The surface our binder covers is a small hydrophobic patch, spread across a helix and neighbouring strands and ringed by charged side chains. It belongs to an L,D-TPase catalytic domain-containing protein from unclassified Candidatus Aminicenantes.

Here is the target: MADSKKRGGTALIVSKLERRLAVYKNGNLFRTYDIGLGFNGLADKRYAGDNATPEGRYAIVRKIPSSLYHKALLINYPNDEDRRWFARERAKGNIPRSVGIGGDIEIHGGGQDSLTRGCVSLDNDKMDELYALVTVGTPVTIIGTMELENYVLKTIKDD

And here is the starting binder, 65 residues long: MLITNDELVDLAVEIHRDGAFDSLDDLFERVEPDPEEVERLWNGEMTLEEAKALIERVREEAARQ

In silico complex, binder last:
Amino acid sequence: MADSKKRGGTALIVSKLERRLAVYKNGNLFRTYDIGLGFNGLADKRYAGDNATPEGRYAIVRKIPSSLYHKALLINYPNDEDRRWFARERAKGNIPRSVGIGGDIEIHGGGQDSLTRGCVSLDNDKMDELYALVTVGTPVTIIGTMELENYVLKTIKDD
Amino acid sequence: MLITNDELVDLAVEIHRDGAFDSLDDLFERVEPDPEEVERLWNGEMTLEEAKALIERVREEAARQ
């Protein structure tokens, strides 16, 4: 896969099953952090108000140096895959008319043991570290059912 | 002694606290130092003093731009 390994690059992998965020540098595991998830945490996010943390391939689109939750990194939920899924389910009548797809999913401070509405949360000192390790455009993959190490090994082999 | 990941994180946090750059990666995107040196840095293949010298060199280059 032509774009699976970038020299000098940073990537984040969030394992919802393990409640961990891993930072990769040059394709090597650099650091891990404990995290909090949405209140409906292990379900994949489907629409606004479901309190789930989304699964999929995202990227950081904005760094927020001062927020209500210390610091924040905005990701691009919903992505194209999320939007296509939502449109299909709405067309089938499977989504309540009063709800949208949602948005504003962040990685932020406020405590690694906090329950969120769908964001990923870290302790404030760990959020300071993470914020200093990433840029806008850093890929963020959120996985739900596979352990972090197994996911990484699978992506190396598919490369 | 080779630099530890804790020491690297401390250096990255110091760059952010200085206010000019949000991260070491943001600094390196501005100046684009030798990619082999950046790789060695993140892989811990240098001493703390070598890492500090690299970062200071890159910071000084950024200031000249």
């Amino acid at each position: 896969m032509a774009d699976s390994k970038k020299r000098g690059g940073t990537a984040l992998i969030v394992s919802k099953l393990e409640r961990r965020l891993a930072v990769y540098k040059n394709g090597n595991l650099f650091r891990t952090y404990d995290i909090g998830l949405g209140f409906n945490g292990l379900a994949d996010k489907r629409y606004a108000g479901d309190n789930a943390t989304p699964e999929g391939r995202y990227a950081i689109v904005r760094k927020i140096p001062s927020s209500l939750y210390h610091k924040a990194l905005l990701i691009n939920y919903p992505n194209d895959e999320d939007r296509r899924w939502f449109a299909r389910e709405r067309a089938k009548g499977n989504i309540p008319r009063s709800v949208g797809i949602g948005g504003d999913i962040e990685i932020h401070g406020g405590g690694q043991d906090s329950l969120t509405r769908g964001c990923v949360s870290l302790d404030n000192d760990k959020m300071d570290e993470l914020y200093a390790l990433v840029t806008v455009g850093t890929p963020v993959t959120i996985i739900g059912t596979m352990e972090l190490e197994n996911y990484v090994l699978k992506t190396i082999k598919d490369d | 002694m080779l630099i530890t990941n804790d020491e690297l994180v401390d250096l990255a946090v110091e760059i952010h606290r200085d206010g000019a750059f949000d991260s070491l990666d943001d600094l390196f995107e501005r100046v684009e130092p030798d990619p082999e040196e950046v790789e060695r840095l993140w892989n811990g293949e240098m001493t703390l003093e070598e890492a500090k010298a690299l970062i200071e060199r890159v910071r000084e280059e950024a200031a000249r731009q």

Every structure and outcome that follows is a model's prediction, untested by experiment.

The binder's first helix lies across the target's Phe30 and Ala132. A loop and the second helix follow the edge near the target's Lys63 and Thr135, while the third helix sets Trp42 against the target's Lys25, Phe30 and Leu133. Changes are always in the binder, and are made to the best design so far, the incumbent.

We begin with Asn5→Met/Val9→Glu/Asp22→Ile/Asp25→Trp. Its predicted binding falls far short of the incumbent's, and the model cannot place it reliably. Asn5 had a hydrogen bond to the backbone of the target's Phe30, and Asp25 a salt bridge to its Lys25. Neither replacement suits that work, though we cannot apportion blame.

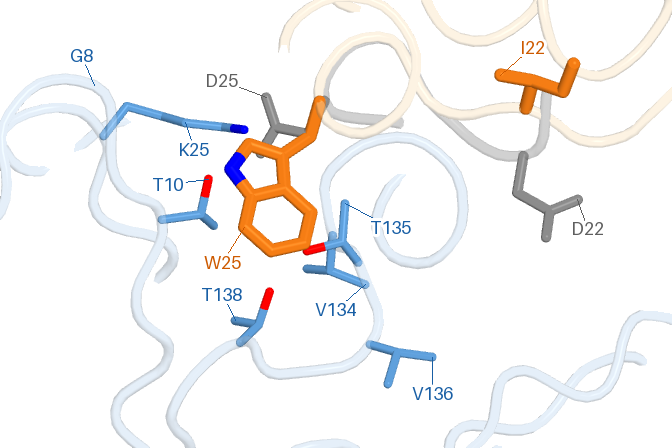
Asp25→Trp and Asp22→Ile overlaid on the earlier pose near the target's Thr10, Lys25 and Thr135, with old side chains gray, new ones orange and target residues blue. These views use one predicted model apiece and draw its polar contacts as dashes; the text follows the consensus of the predictions, so the two can differ.

Here is the call for Asp22→Glu/Asp25→Phe/Asp26→Tyr/Asn43→Ser: predicted binding is sharply down. No dependable complex emerges. Aromatic rings replace the acids that paired with the target's Lys25 and Lys63, plausibly leaving those charges without partners.

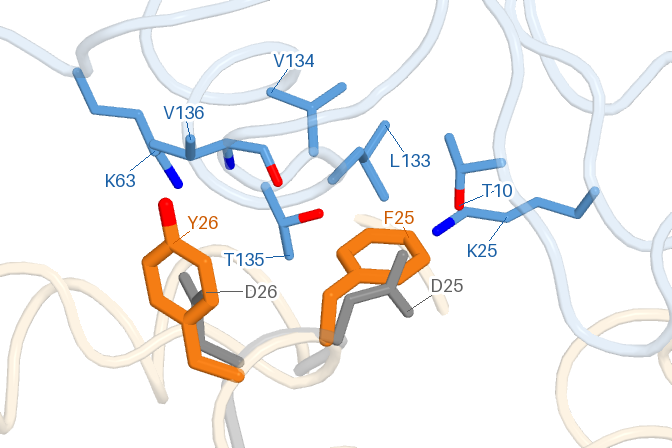
Asp25→Phe and Asp26→Tyr overlaid on the earlier pose, by the target's Lys25, Lys63 and Thr135.

Asp25→Thr, on its own, performs far worse than the incumbent in the model. The binder's position becomes uncertain. At the start of the second helix, Asp25 both hydrogen-bonds to the target's Thr10 and pairs with Lys25. Threonine is polar but neutral and branched, suggesting that the carboxylate itself matters.

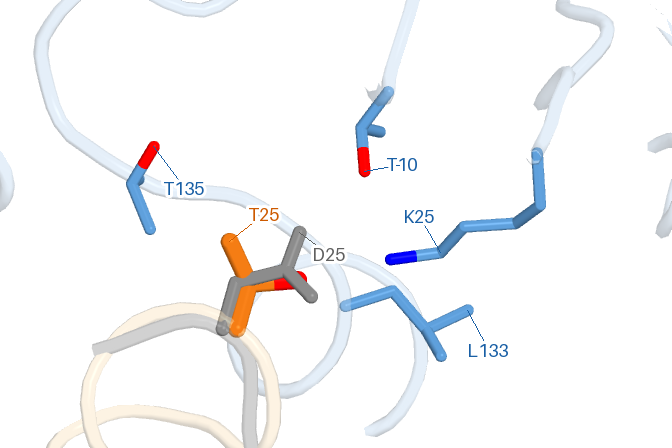
Asp25→Thr overlaid on the earlier pose, beside the target's Thr10 and Lys25.

With Leu8→Phe, computed recognition of the target is much poorer. Leu8, in the first helix, rests against the target's Phe30. Two rings might seem a natural pair, but no trustworthy pose results, perhaps because the larger, stiffer side chain does not fit.

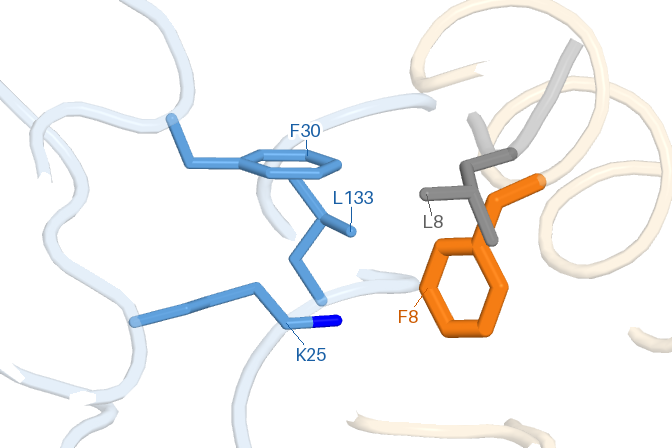
Leu8→Phe near the target's Lys25, Phe30 and Leu133.

Bearing Ala12→Tyr/Asp25→Ser/Glu29→Leu/Glu39→Lys, the binder is expected to bind far less strongly. Its placement is unresolved. Ala12 sat against the target's Ala132, where tyrosine may be too bulky, and the acid at position 25 is gone too.

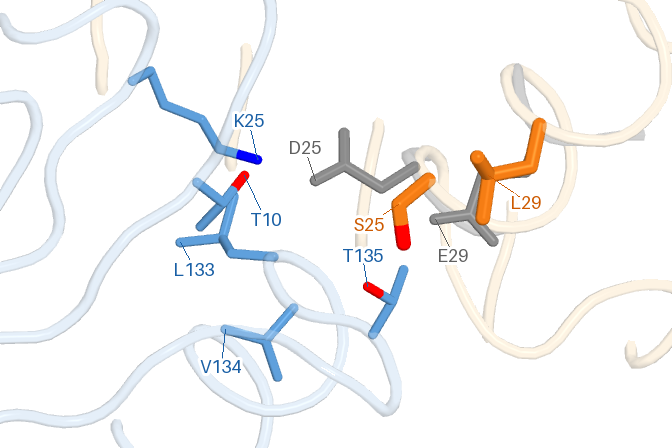
Asp25→Ser and Glu29→Leu overlaid on the earlier pose, near the target's Thr10, Lys25 and Thr135.

Asp6→Thr/Val9→Glu/Asp22→Pro/Trp42→Phe underperforms the incumbent by a wide predicted margin. The model finds no convincing arrangement. The changes remove the acid that paired with the target's Arg31, shrink the central tryptophan, and put a negative charge where valine touched the target's Phe30 and Glu129. Any could be costly.

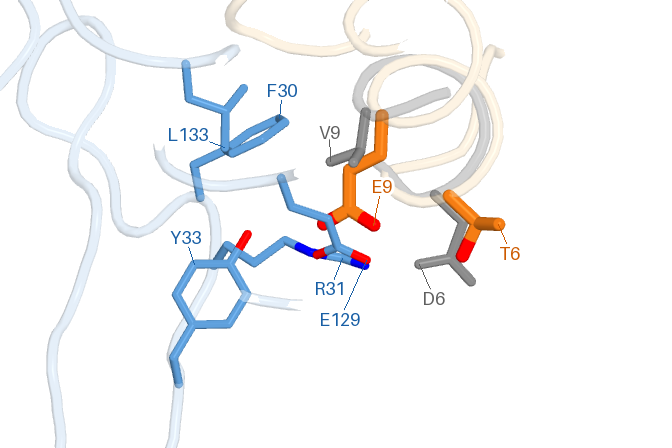
Val9→Glu and Asp6→Thr overlaid on the earlier pose, by the target's Phe30, Arg31 and Glu129.

For Leu8→Glu, the computed call is steeply down. Again we have no reliable pose, and a carboxylate is a poor companion for the target's Phe30 ring. Taken with the phenylalanine result, this suggests that position 8 needs both the greasiness and the shape of leucine.

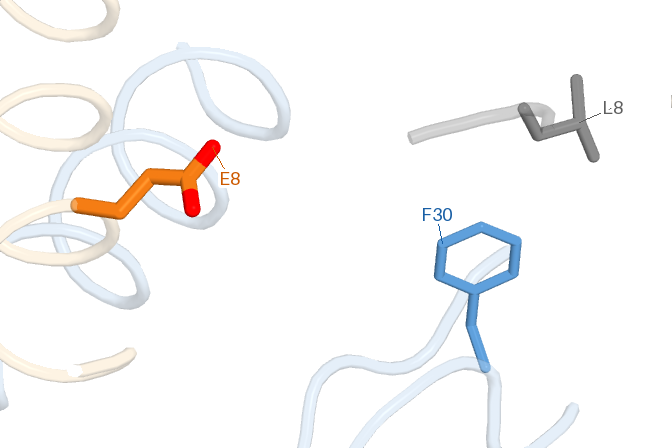
Leu8→Glu overlaid on the earlier pose, next to the target's Phe30.

Asn5→Phe fares much worse than the incumbent in the prediction. This time we can see the new contacts: phenylalanine still leans on the target's Phe30, but the hydrogen bond to that residue's backbone disappears. Apparently, nonpolar contact cannot substitute for an amide that engages the strand.

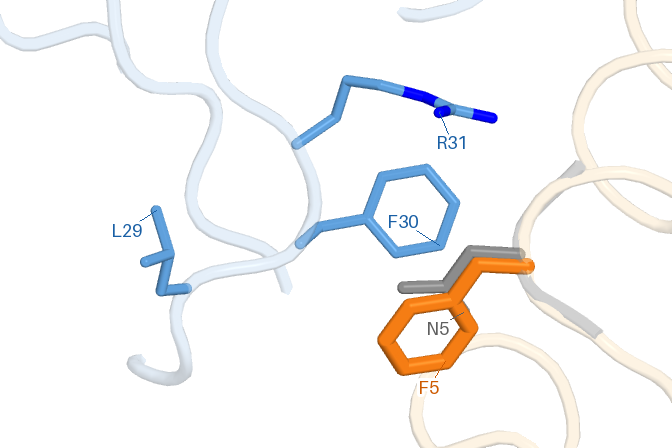
Asn5→Phe beside the target's Leu29, Phe30 and Arg31.

In the Asn5→Trp/His16→Val/Leu24→Ile/Asp25→Gln design, modelled recognition is far poorer. The docking is uncertain. Both the Asn5 amide and the Asp25 charge are gone, which may be explanation enough, so we learn little about positions 16 and 24.

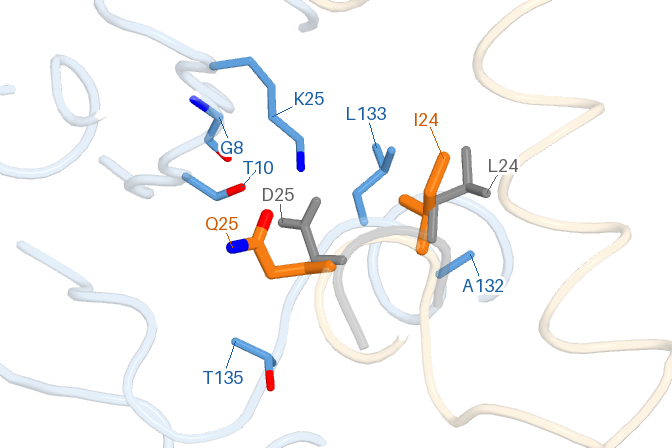
Asp25→Gln and Leu24→Ile near the target's Thr10, Lys25 and Ala132.

Carrying Leu24→Met/Asp26→Phe/Glu29→His/Glu39→Tyr, the binder is predicted to hold the target much more weakly. Phe26 gives up the salt bridge to the target's Lys63 and only grazes Thr135. Tyr39 lies against the target's Asn26, without the earlier backbone hydrogen bond. The binder's Asp22 takes over the Lys63 pairing, but this reshuffling does not seem to compensate.

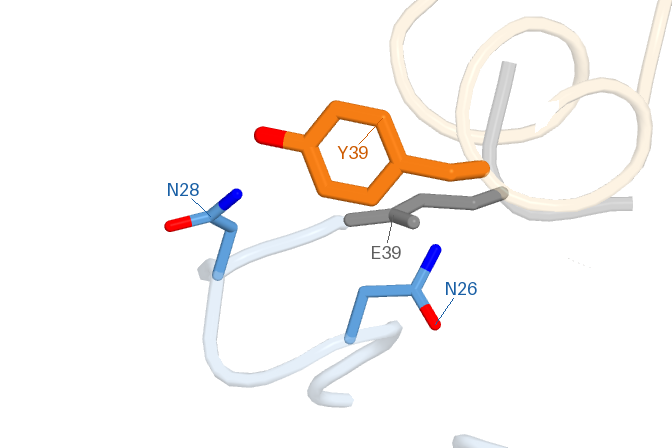
Glu39→Tyr by the target's Asn26 and Asn28.

Val38→Tyr underperforms the incumbent, plainly so in the model. This third-helix valine hardly reached the target's Asn26, whereas tyrosine touches Gly8, Gly9 and Asn26 and hydrogen-bonds to the Gly8 backbone. But the binder's Glu39 loses its backbone hydrogen bond to Asn26, and Asp25 its contact with Thr135. New contacts at the rim may come at the expense of existing ones.

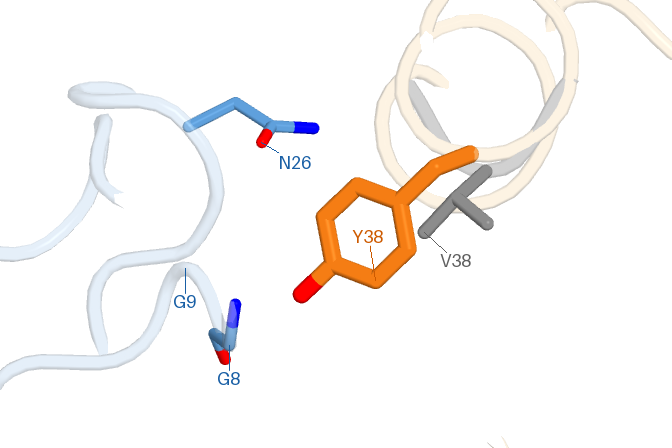
Val38→Tyr with the target's Gly8, Gly9 and Asn26.

The call for Ala12→Asn/Val13→Thr/Asp22→Ser/Asp26→Tyr is that predicted binding is far down. No pose can be trusted. Two nonpolar residues facing the target's Ala132 turn polar, and two acids near its Lys63 vanish, probably weakening both patches.

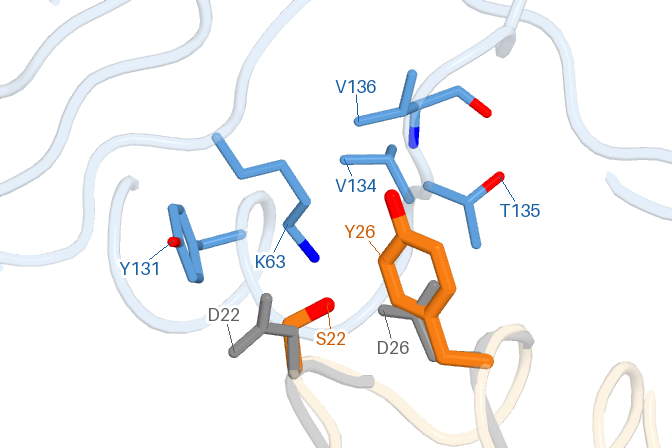
Asp22→Ser and Asp26→Tyr overlaid on the earlier pose, near the target's Lys63, Tyr131 and Thr135.

His16→Glu performs better than the incumbent in the model. Histidine, late in the first helix, lay against the target's Lys71 and Tyr131. Glutamate forms a salt bridge with that lysine, keeps Tyr131 and also touches Ala132. Elsewhere, the binder's Asp26 now hydrogen-bonds to Thr135, while Asp22 leaves Tyr131. Offering an acid to a nearby lysine is the likely benefit, and this design becomes the incumbent.

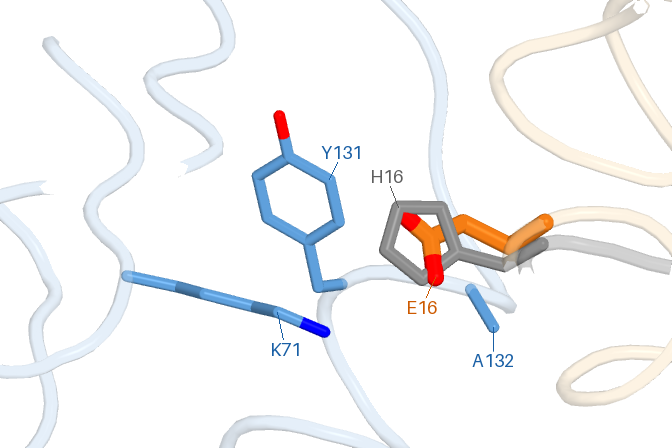
His16→Glu among the target's Lys71, Tyr131 and Ala132.

With Asp25→Thr/Pro35→Asp/Val38→Leu/Glu39→Asp added, predicted recognition is much poorer. The model cannot settle on a complex. In the incumbent, Pro35 touches the target's Arg7 and Glu39 pairs with it, so those changes may hurt, but Asp25→Thr was already very costly alone.

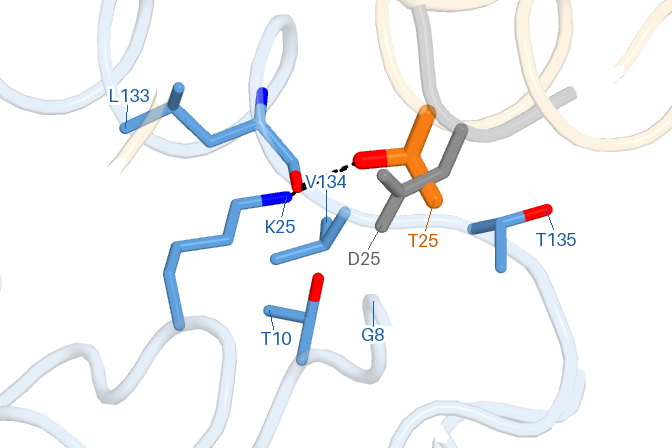
Asp25→Thr near the target's Thr10, Lys25 and Thr135.

Bearing Val9→Ile/Ala20→Ile/Leu41→Phe/Arg64→Ala, the binder is expected to bind more strongly. Isoleucine 9 keeps valine's contacts with the target's Phe30, Arg31 and Glu129, and reaches Leu133 as well. The binder's Asp26 trades its hydrogen bond to Thr135 for simple contact, and Asp25 leaves that threonine. Fuller hydrophobic packing is an appealing explanation, but the other three changes, with no lasting target contact, could act through the fold. All four go forward, with Glu16, as the incumbent.

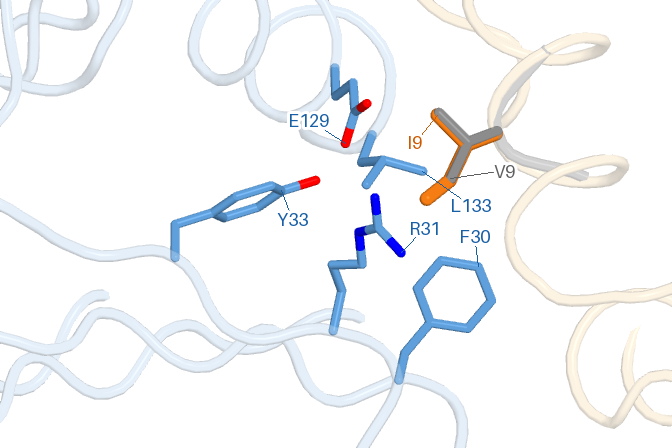
Val9→Ile with the target's Phe30, Arg31, Glu129 and Leu133.

Asn5→Thr/Ser23→Tyr/Leu24→Trp/Asp26→Asn trails the incumbent badly in predicted binding. Its pose is indeterminate. The loop residue Ser23 had hydrogen-bonded to the backbone of the target's Val134, so both it and Asn5 lose side chains suited to backbone contact, while two large rings may crowd this edge.

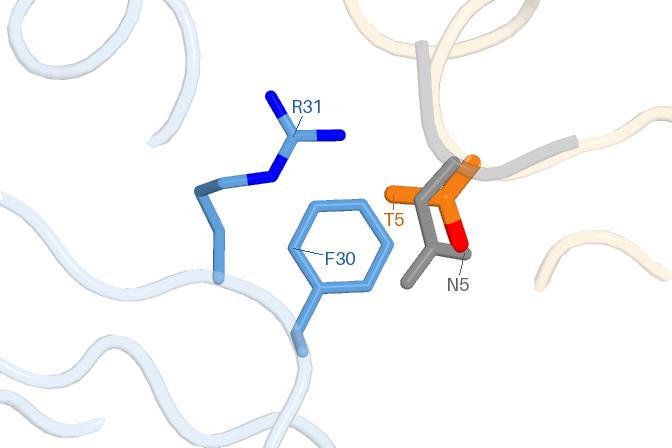
Asn5→Thr by the target's Phe30 and Arg31.

For Asn5→Glu/Phe21→Gly/Glu32→Gly/Leu48→Glu, the modelled call is sharply down. Glu5 touches the target's Phe30 without the backbone hydrogen bond, and the binder's Asp26 slips off Thr135. The other changed positions have no persistent target contact, although losing hydrophobic side chains and gaining glycines could loosen the fold.

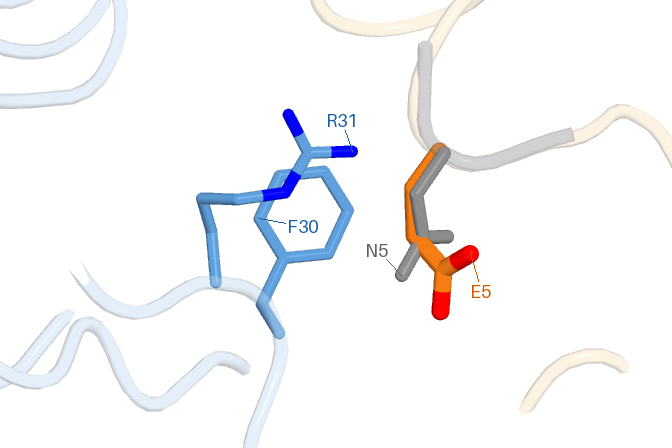
Asn5→Glu alongside the target's Phe30 and Arg31.

Asp6→Trp/Leu8→Val/Asp26→Trp/Glu39→Lys does far worse than the incumbent, by prediction. Trp6 only brushes the target's Arg31, where aspartate made a salt bridge, and Trp26 scarcely meets Thr135. Val8 still contacts Phe30, but Ile9 no longer reaches Leu133. Lys39 gains contact with the target's Asn26 and Asp22 pairs with Lys63, apparently too little to offset the losses.

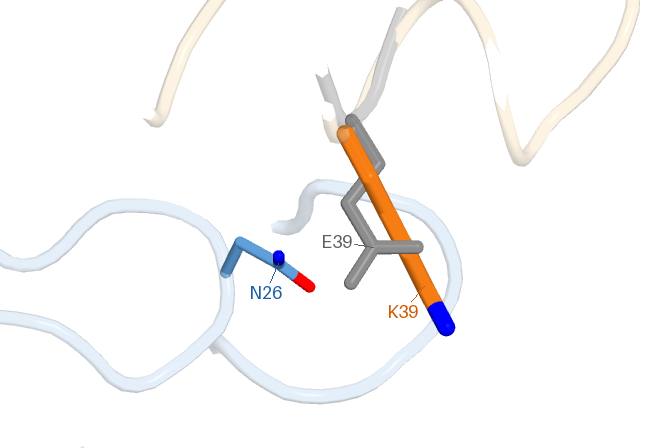
Glu39→Lys next to the target's Asn26.

In Asn5→Thr/Asp6→Phe/Ile9→Leu/Arg17→Glu, computed recognition is much poorer than the incumbent's. Leu9 keeps all of isoleucine's partners. However, Thr5 lacks the hydrogen bond to the target's Phe30, Phe6 abandons Arg31, and the binder's Ala12 and Asp26 lose touch with Ala132 and Thr135. Hydrophobic contact at position 9 seems insufficient without the polar anchors around it.

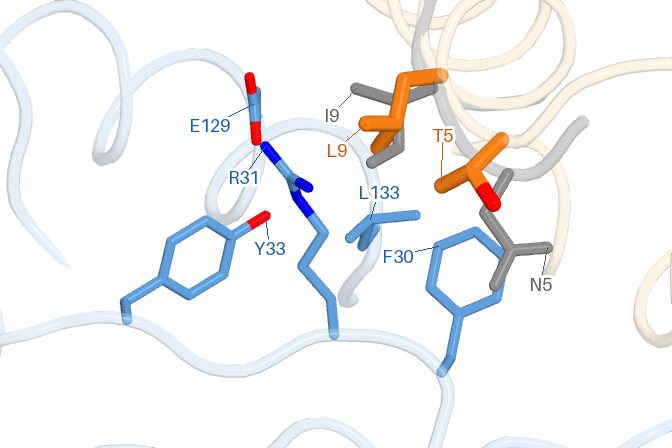
Ile9→Leu and Asn5→Thr near the target's Phe30, Arg31 and Leu133.

The best design overall, then, carries Val9→Ile/His16→Glu/Ala20→Ile/Leu41→Phe/Arg64→Ala. Its predicted binding is far better than the starting binder's, and its interface is modelled with confidence.

Here is its sequence: MLITNDELIDLAVEIERDGIFDSLDDLFERVEPDPEEVERFWNGEMTLEEAKALIERVREEAAAQ

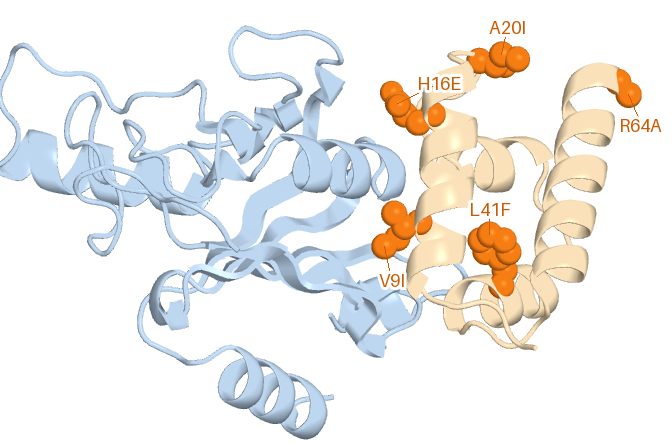
The final complex, with the target pale blue, the binder pale orange and side chains that differ from the start as orange spheres.

So what does this target want? The predictions favor a closely fitted hydrophobic centre. On the binder, that means Leu8, Ile9 and Trp42 around the target's Phe30 and Leu133, with small, nonpolar Ala12 and Val13 against its Ala132.

Around that centre, they favor specific polar partners. The clearest cases are the binder's Asn5, bonding to the target's Phe30 backbone, and Asp25, engaging its Thr10 and Lys25. Glutamate is preferred to histidine at position 16, although the final model shows it against Tyr131 and Ala132 without the Lys71 salt bridge. The binder's Asp6, Ser23 and Asn43 meet the target's Arg31, Val134 backbone and Asn28, while Asp22 and Asp26 sit by Lys63 and Thr135. None of these five was changed alone, so their individual importance is less certain.

The predictions argue against an aromatic ring or an acid at position 8, against giving up the amide at 5 or the carboxylate at 25, and against adding bulk at the rim simply to touch more of the target.